The target is a polymerase nucleotidyl transferase domain-containing protein from Bacteroidota: MLDREQILNYLSANKAYFTSKYYVDKIGITGSFSRGDYTKNSDIDIVVFFNKEAKNNRIFRLYINLQEELEKHFHRNIDIIVNGKVLPAFQDKVLKETQYV

The starting binder is a 126-residue nanobody: QVQLVESGGGPVEAGGSLRLSCAASGRTDSIKAFAWFRQAPGKEREFLSVLIWRVDLTSIADSVKGRFTMSRDPAKITVYLQMNGLKPEDTAVYYCAADNRSVRGSYYDPETYYDWGQGTQVTVSS

Modelled complex:
């Protein structure tokens, strides 16, 4: 079963690649994989901050392409939180739970 | 199931503005994205915009960029389409759609979306 450390190791090993291809400044995990209460069907919750060179009108495409690449690699649904934006009710929880690589 | 209810359509003079609303109810906790489409008589449904619900990230079709904007109200589980500088060619039925799976590169394809509103008519007179 996919676990937290496999995800973190992959993100860490490929950090420079994500920076170069997707303009990623920070990348990490949150949600059930960060807490440790995931199941075999849990989505992977990823937090990404794009750097200043990512243009606002390109961020949507970067989001879609990064999501698709990570889904292809992990064979799981990927939910990406961009620049720390979440529904207001969950913002503090997400920021607290996030582990960056 | 998700129920989507559009409102705010109607007649408007060229150059005018309208704001469409789409309120979601039912099993809304699974909604990942909302989209706006429109369909003129005899034409295929045309993609206008998509909003990724969780992160409030939007994309607008090039054909309406600069005139239309999409936004949300999370408290009301509602999305909006602000339409400015309306032209007679904007006359169509406007549809709200929702997807409970993450949108992929197919976000502009109507087949991506499971839940649809009834549509609201926008008629732009010259």
């Amino acid at each position: 079963m996919l676990d937290r450390e496999q995800i973190l190791n992959y993100l860490s090993a490929n950090k420079a690649y994500f920076t170069s291809k997707y303009y990623v400044d920070k990348i990490g995990i949150t949600g059930s994989f960060s807490r440790g209460d995931y199941t075999k069907n849990s989505d992977i919750d990823i937090v990404v901050f794009f750097n200043k060179e990512a243009k606002n009108n390109r961020i949507f495409r970067l989001y879609i392409n990064l999501q698709e690449e990570l889904e292809k690699h992990f064979h799981r649904n990927i939910d990406i939180i961009v620049n720390g934006k979440v529904l207001p009710a969950f913002q503090d929880k997400v920021l607290k739970e996030t582990q960056y690589v | 199931q998700v129920q989507l209810v559009e409102s705010g359509g109607g007649p408007v003079e060229a150059g005018g503005s309208l704001r469409l609303s789409c309120a979601a109810s039912g099993r809304t906790d699974s909604i990942k994205a909302f989209a706006w489409f429109r369909q003129a008589p005899g034409k295929e449904r045309e993609f206008l915009s998509v909003l990724i619900w969780r992160v409030d990230l939007t994309s607008i079709a090039d054909s309406v960029k600069g005139r239309f904007t999409m936004s949300r109200d999370p408290a009301k589980i509602t999305v909006y389409l602000q339409m400015n500088g309306l032209k007679p060619e904007d006359t169509a039925v406007y549809y709200c759609a929702a997807d409970n799976r993450s949108v992929r590169g197919s976000y502009y394809d109507p087949e991506t979306y499971y839940d649809w509103g009834q549509g609201t008519q926008v008629t732009v007179s010259s």

The target's site combines a hydrophobic helical face (Ile59, Phe60, Tyr63), a nonpolar strand and loop patch (Ile81, Leu87), and acidic residues including Asp45, Glu71 and Asp79. The nanobody's CDR2 loop covers much of the nonpolar surface, while its Lys32, Arg54 and Arg104 form salt bridges.

Structures and outcomes alike are computed predictions, not measurements. Numbering is sequential along each chain and follows no antibody scheme. Each round mutates the best binder so far, called the reference.

Round 1 changes isoleucine 52 to leucine in CDR2, with serine 102 to glutamate and glycine 105 to leucine in CDR3, and the predicted outcome is a large loss. In the reference, Ile52 rests against target Phe60 and Tyr63, Ser102 grazes target Asp79, and the Gly105 backbone hydrogen-bonds to target Glu68. Charge repulsion or crowding could be responsible, but the variant has no reliable pose to inspect.

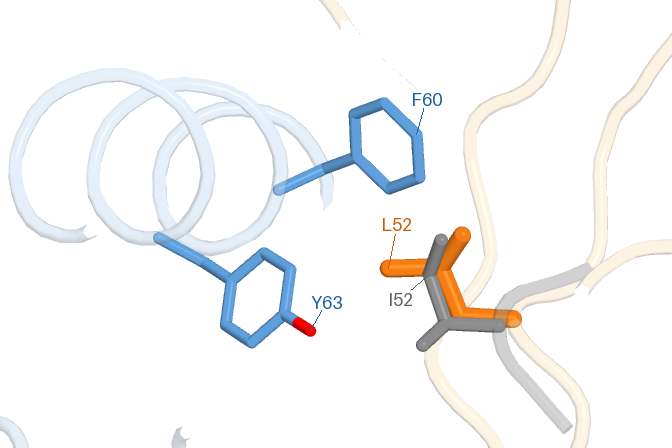
Isoleucine 52 to leucine, with the old side chain gray, the new one orange, and target Phe60 and Tyr63 blue. Throughout, dashed lines are the polar contacts of just the one model drawn; some don't hold up in repeat predictions, and the text doesn't count them.

Where round 2 changes arginine 54 to leucine in CDR2, predicted affinity climbs. Arginine forms salt bridges with target Asp45 and Asp79. Leucine gives these up, keeps contact with target Ile81, and adds packing on Val86 and Leu87 plus a backbone hydrogen bond to Leu87. Fitting this nonpolar patch appears to be worth more than the charge pairs, and the variant becomes the reference.

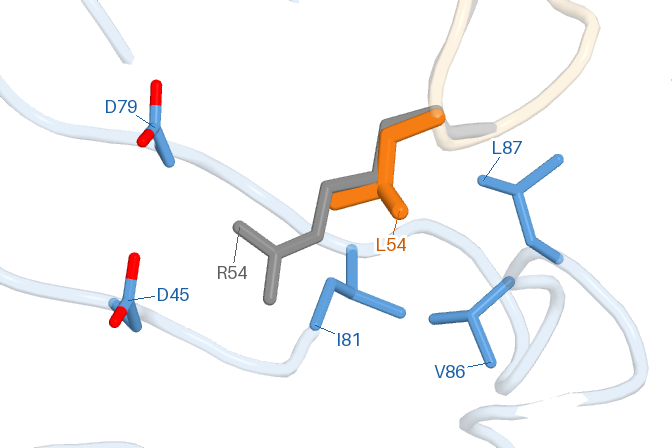
Arginine 54 to leucine, with target Asp45, Asp79, Ile81, Val86 and Leu87.

In round 3, the outcome of lysine 32 to tyrosine, valine 50 to arginine and tyrosine 107 to isoleucine, one in each CDR, is a large loss of predicted binding. Tyrosine cannot replace lysine's salt bridges to target Asp43 and Asp79, and the other two mutations alter residues that lie against target Phe60. No dependable pose emerges, and the effects cannot be separated.

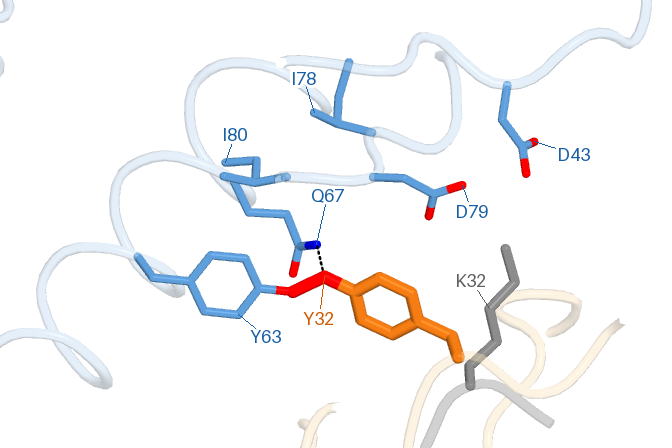
Lysine 32 to tyrosine, with target Asp43, Tyr63, Gln67 and Asp79.

For round 4, serine 59 to phenylalanine in CDR2 and arginine 104 to tyrosine in CDR3, the computed outcome against the reference is a large loss. Serine sits against target Phe60, and arginine pairs with target Glu71. Added bulk or lost charge may explain why the variant cannot be placed with confidence.

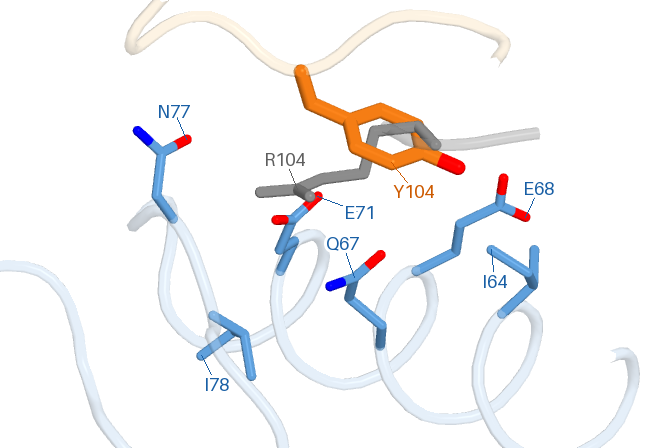
Arginine 104 to tyrosine, laid onto the reference pose near target Gln67, Glu68 and Glu71.

When round 5 changes lysine 32 to arginine in CDR1, predicted affinity slips. Both side chains bridge to target Asp43 and Asp79, but binder Gly105 loses its hydrogen bond to target Glu68. The larger charged group seems to add nothing in this setting and may disturb CDR3.

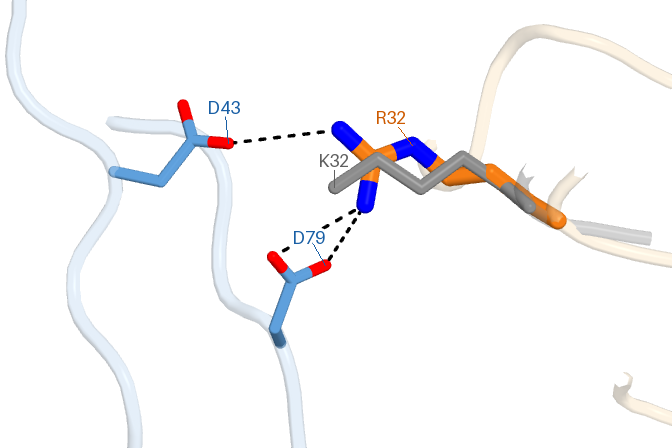
Lysine 32 to arginine, with target Asp43 and Asp79.

The outcome of round 6, isoleucine 52 to tyrosine and leucine 54 to isoleucine, is a large loss of modelled binding. The original residues cover both nonpolar patches, and the variant has no trustworthy pose. A ring may crowd target Phe60 and Tyr63, or branching nearer the backbone may spoil the fit at target Leu87.

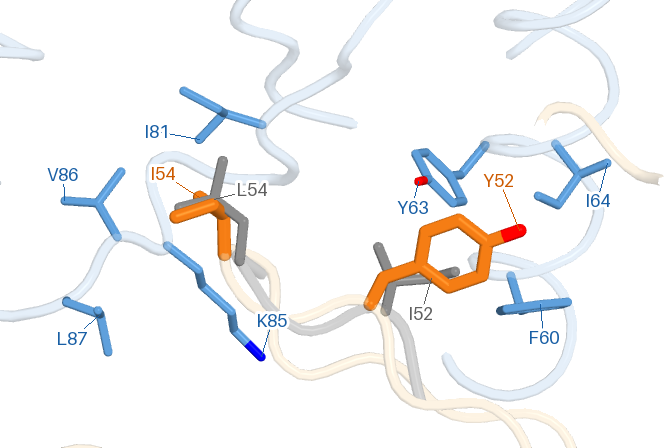
Leucine 54 to isoleucine and isoleucine 52 to tyrosine, with target Phe60, Tyr63, Ile81 and Leu87.

Round 7 combines tryptophan 53 to methionine, arginine 104 to lysine and glycine 105 to arginine, for a large predicted loss. Binder Trp53, in CDR2, only brushes target Leu87, whereas the two CDR3 residues hold target Glu71 and Glu68. Lysine's shorter reach or the loss of glycine's flexibility could matter, though the pose is too uncertain to tell.

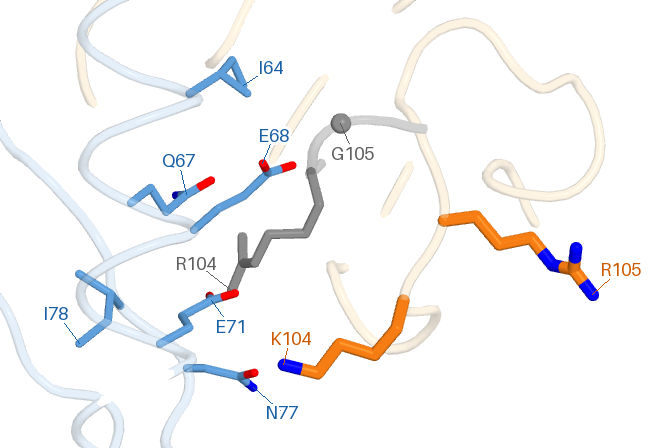
Arginine 104 to lysine and glycine 105 to arginine, laid onto the reference pose near target Glu68 and Glu71.

Where round 8 changes tyrosine 108 to phenylalanine in CDR3, computed affinity falls. Neither ring touches the target steadily, so direct contacts do not explain the cost of removing the hydroxyl. The bond from binder Gly105 to target Glu68 disappears again, suggesting an indirect effect on the loop.

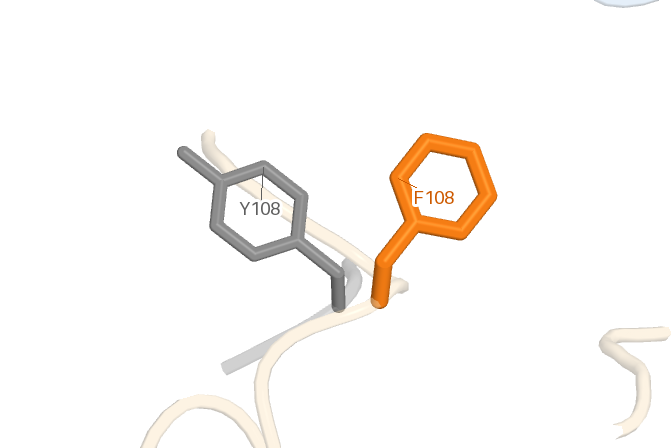
Tyrosine 108 to phenylalanine, with no target residue close enough to draw.

In round 9, the outcome of lysine 32 to arginine with aspartate 99 to lysine is a large gain in predicted binding, and both are carried forward. The pose shifts, and position 32 trades target Asp43 and Asp79 for a salt bridge to Glu71 and a hydrogen bond to the Ile78 backbone. Binder Val55 gains target Tyr63 and Val82, binder Leu57 moves from target Phe60 to Lys85, and binder Leu54 loosens from target Val86 and Leu87.

Position 99, in CDR3, has no steady target contact before or after. Yet Arg32 alone loses ground in round 5, so the charge reversal matters, by itself or together with arginine, perhaps by rearranging the loops.

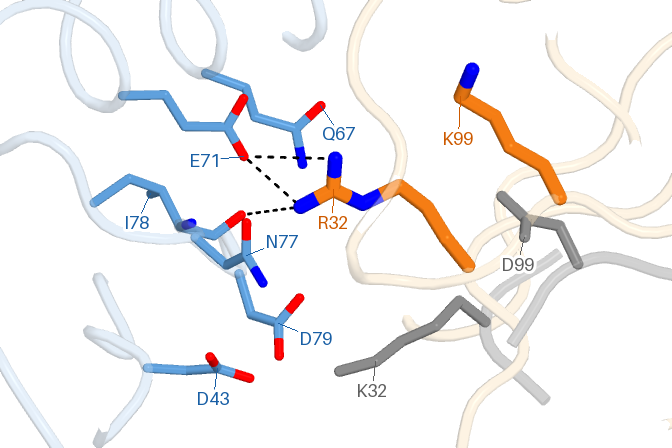
Lysine 32 to arginine and aspartate 99 to lysine, with target Asp43, Glu71, Ile78 and Asp79.

For round 10, leucine 54 to arginine, the predicted outcome against the new reference is a loss. Leucine now touches the target only lightly, while arginine restores salt bridges to target Asp45 and Asp79 and packs against Ile81. The cost of stripping water from those charges may outweigh their pairing.

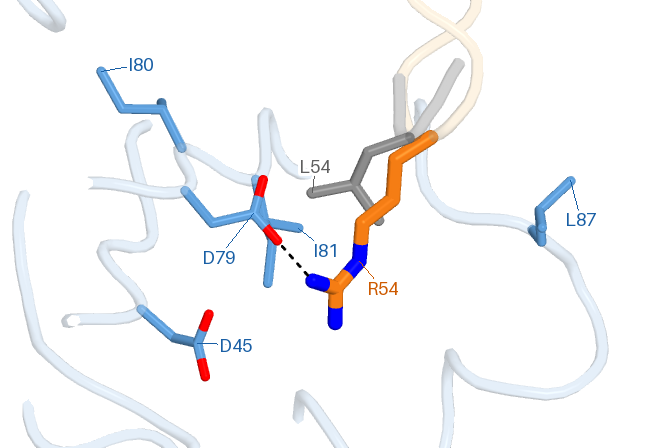
Leucine 54 to arginine, with target Asp45, Asp79 and Ile81.

When round 11 changes tyrosine 108 to phenylalanine, threonine 112 to serine and tyrosine 114 to serine, all in CDR3, predicted affinity climbs, and all three enter the reference. In the shifted pose, binder Tyr108 already meets target Phe60, and phenylalanine extends that contact to Arg61 and Ile64. Unlike in round 8, the less polar ring has a surface to settle on. This is a plausible cause, although the serines, which make no steady target contact, may contribute indirectly.

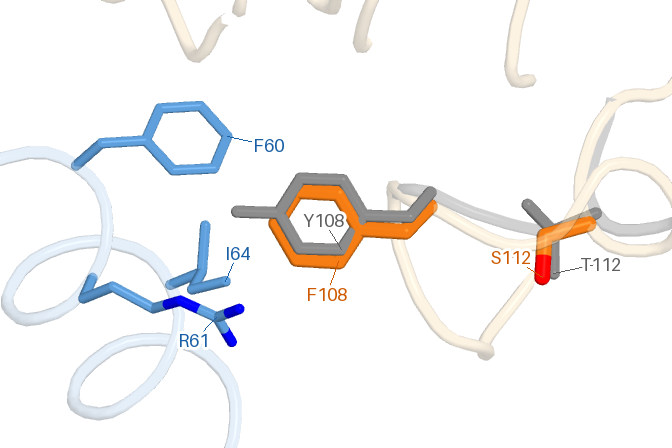
Tyrosine 108 to phenylalanine and threonine 112 to serine, with target Phe60, Arg61 and Ile64.

The outcome of round 12, isoleucine 52 to methionine and aspartate 56 to histidine in CDR2, is a loss of predicted binding. Position 52 still lies on target Phe60 and Tyr63, and position 56 still skims target Lys85, so the contacts leave the result unexplained.

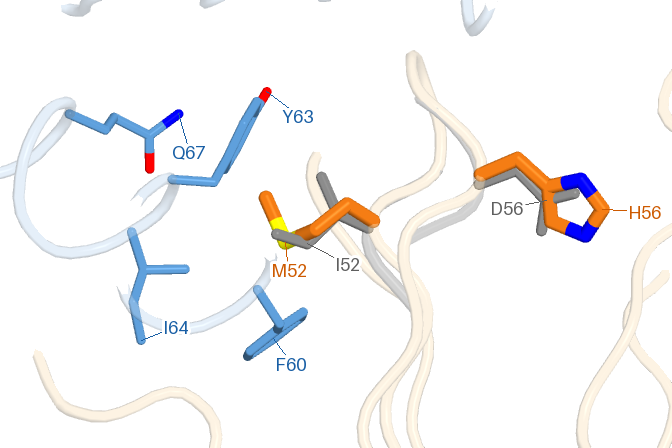
Isoleucine 52 to methionine and aspartate 56 to histidine, with target Phe60 and Tyr63.

Round 13 joins leucine 54 to arginine with valine 103 to asparagine and aspartate 109 to serine, and the computed outcome is a loss. Position 54 exchanges packing on target Asp79 and Val86 for a salt bridge to Asp79, and binder Arg104 loses its packing against target Glu71. Neither mutated CDR3 position holds a steady contact.

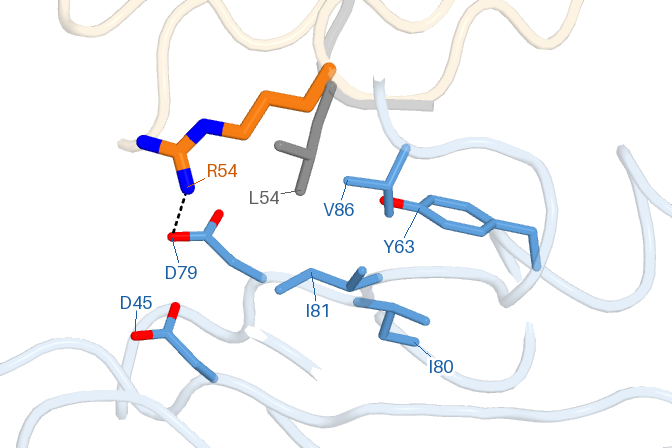
Leucine 54 to arginine, with target Asp79, Ile81 and Val86.

Where round 14 changes leucine 54 to arginine, asparagine 100 to proline and aspartate 109 to serine, modelled affinity slips. Arginine engages target Asp79 and Ile81 but leaves Val86, while binder Tyr107 gains target Phe60. CDR3 positions 100 and 109 have no steady contact. Arginine is the likely liability, given that it also loses alone in round 10.

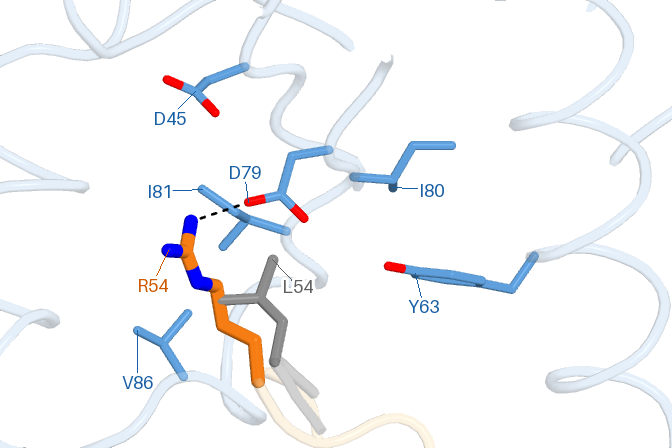
Leucine 54 to arginine, near target Asp45, Asp79, Ile81 and Val86.

In round 15, the outcome of arginine 104 to isoleucine and tyrosine 107 to aspartate is a large loss of predicted binding. In the reference, the arginine bonds with target Glu71 and Asn77, and the tyrosine covers target Ile64 and hydrogen-bonds to Gln67. The variant finds no convincing pose, plausibly because it removes these groups and makes CDR3 more negative beside an acidic surface.

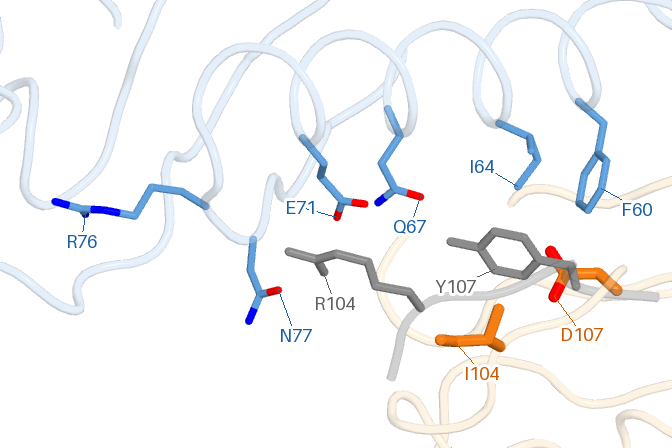
Tyrosine 107 to aspartate and arginine 104 to isoleucine, with target Ile64, Gln67, Glu71 and Asn77.

For round 16, leucine 57 to glutamate, arginine 101 to leucine and phenylalanine 108 to glutamate, the predicted outcome is a large loss. Binder Leu57 and Phe108 cover the target's hydrophobic helical face, where carboxylates should fit poorly, and Arg101 in CDR3 pairs with target Asp43 and Asp79. With no reliable pose, any of the three could be responsible.

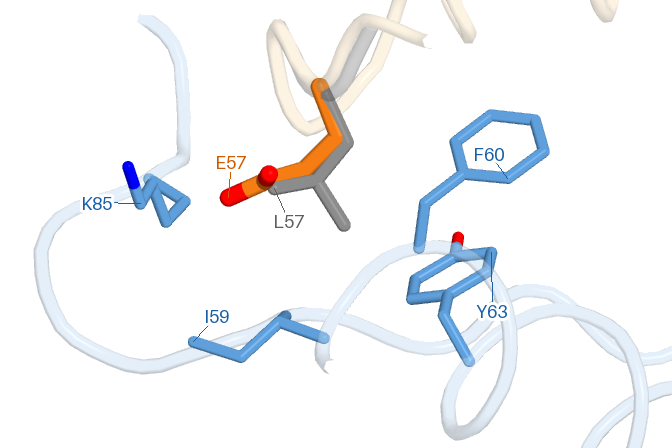
Leucine 57 to glutamate, laid onto the reference pose near target Ile59, Phe60 and Tyr63.

When round 17 changes valine 55 to proline in CDR2 and serine 102 to glycine in CDR3, predicted affinity drops sharply. Proline keeps target Tyr63 and Val82 but loses Ile81 and Lys85, and binder Arg104 stops packing on target Glu71. A new backbone bond from Gly102 to target Asn77 and contact between binder Leu57 and target Phe60 apparently cannot compensate. Both mutations also alter backbone flexibility, which may reshape the loops.

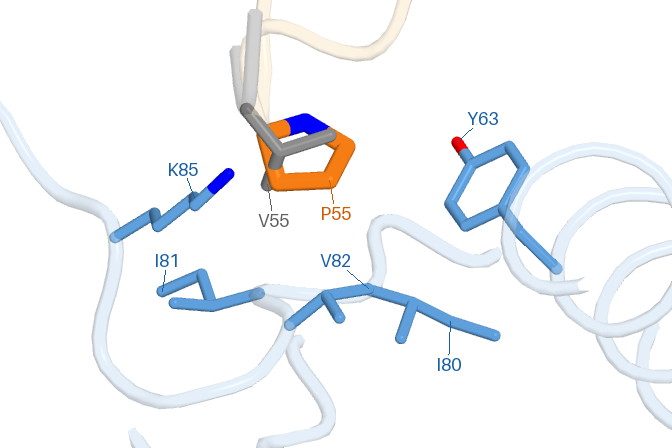
Valine 55 to proline, with target Tyr63, Ile81, Val82 and Lys85.

The best design overall comes from round 11 and is predicted to bind far better than the start, with a confidently modelled interface. It carries Arg32, Leu54, Lys99, Phe108, Ser112 and Ser114: QVQLVESGGGPVEAGGSLRLSCAASGRTDSIRAFAWFRQAPGKEREFLSVLIWLVDLTSIADSVKGRFTMSRDPAKITVYLQMNGLKPEDTAVYYCAAKNRSVRGSYFDPESYSDWGQGTQVTVSS

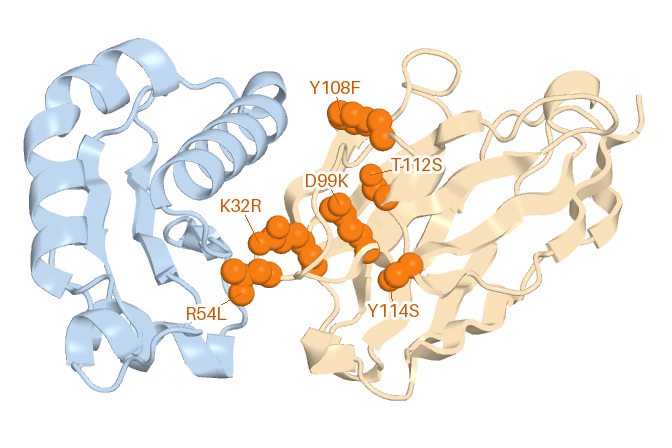
The final complex, with the target pale blue, the binder pale orange, and side chains that differ from the start as orange spheres.

The predictions favor a binder that covers the target's helical face, around Phe60, Tyr63 and Ile64, with aliphatic side chains at 50, 52, 55 and 57 and aromatic rings at 107 and 108. Binder Val55 also reaches target Ile81 and Val82, and at neighboring position 54, leucine is preferred to arginine despite the salt bridges arginine offers. Positive charge is favored at binder Arg32, Arg101 and Arg104, facing target Asp43, Glu71 and Asp79. These preferences depend on context: Arg32 features in a gain only alongside Lys99, and Phe108 only once the pose brings it to the helix.

The predictions disfavor variants that put charge on the hydrophobic face, replace Ile52 or Arg104, add bulk at 59 or 105, or put proline at 55. Those warnings come from combined mutations, so each is less certain than the preference for leucine over arginine at 54.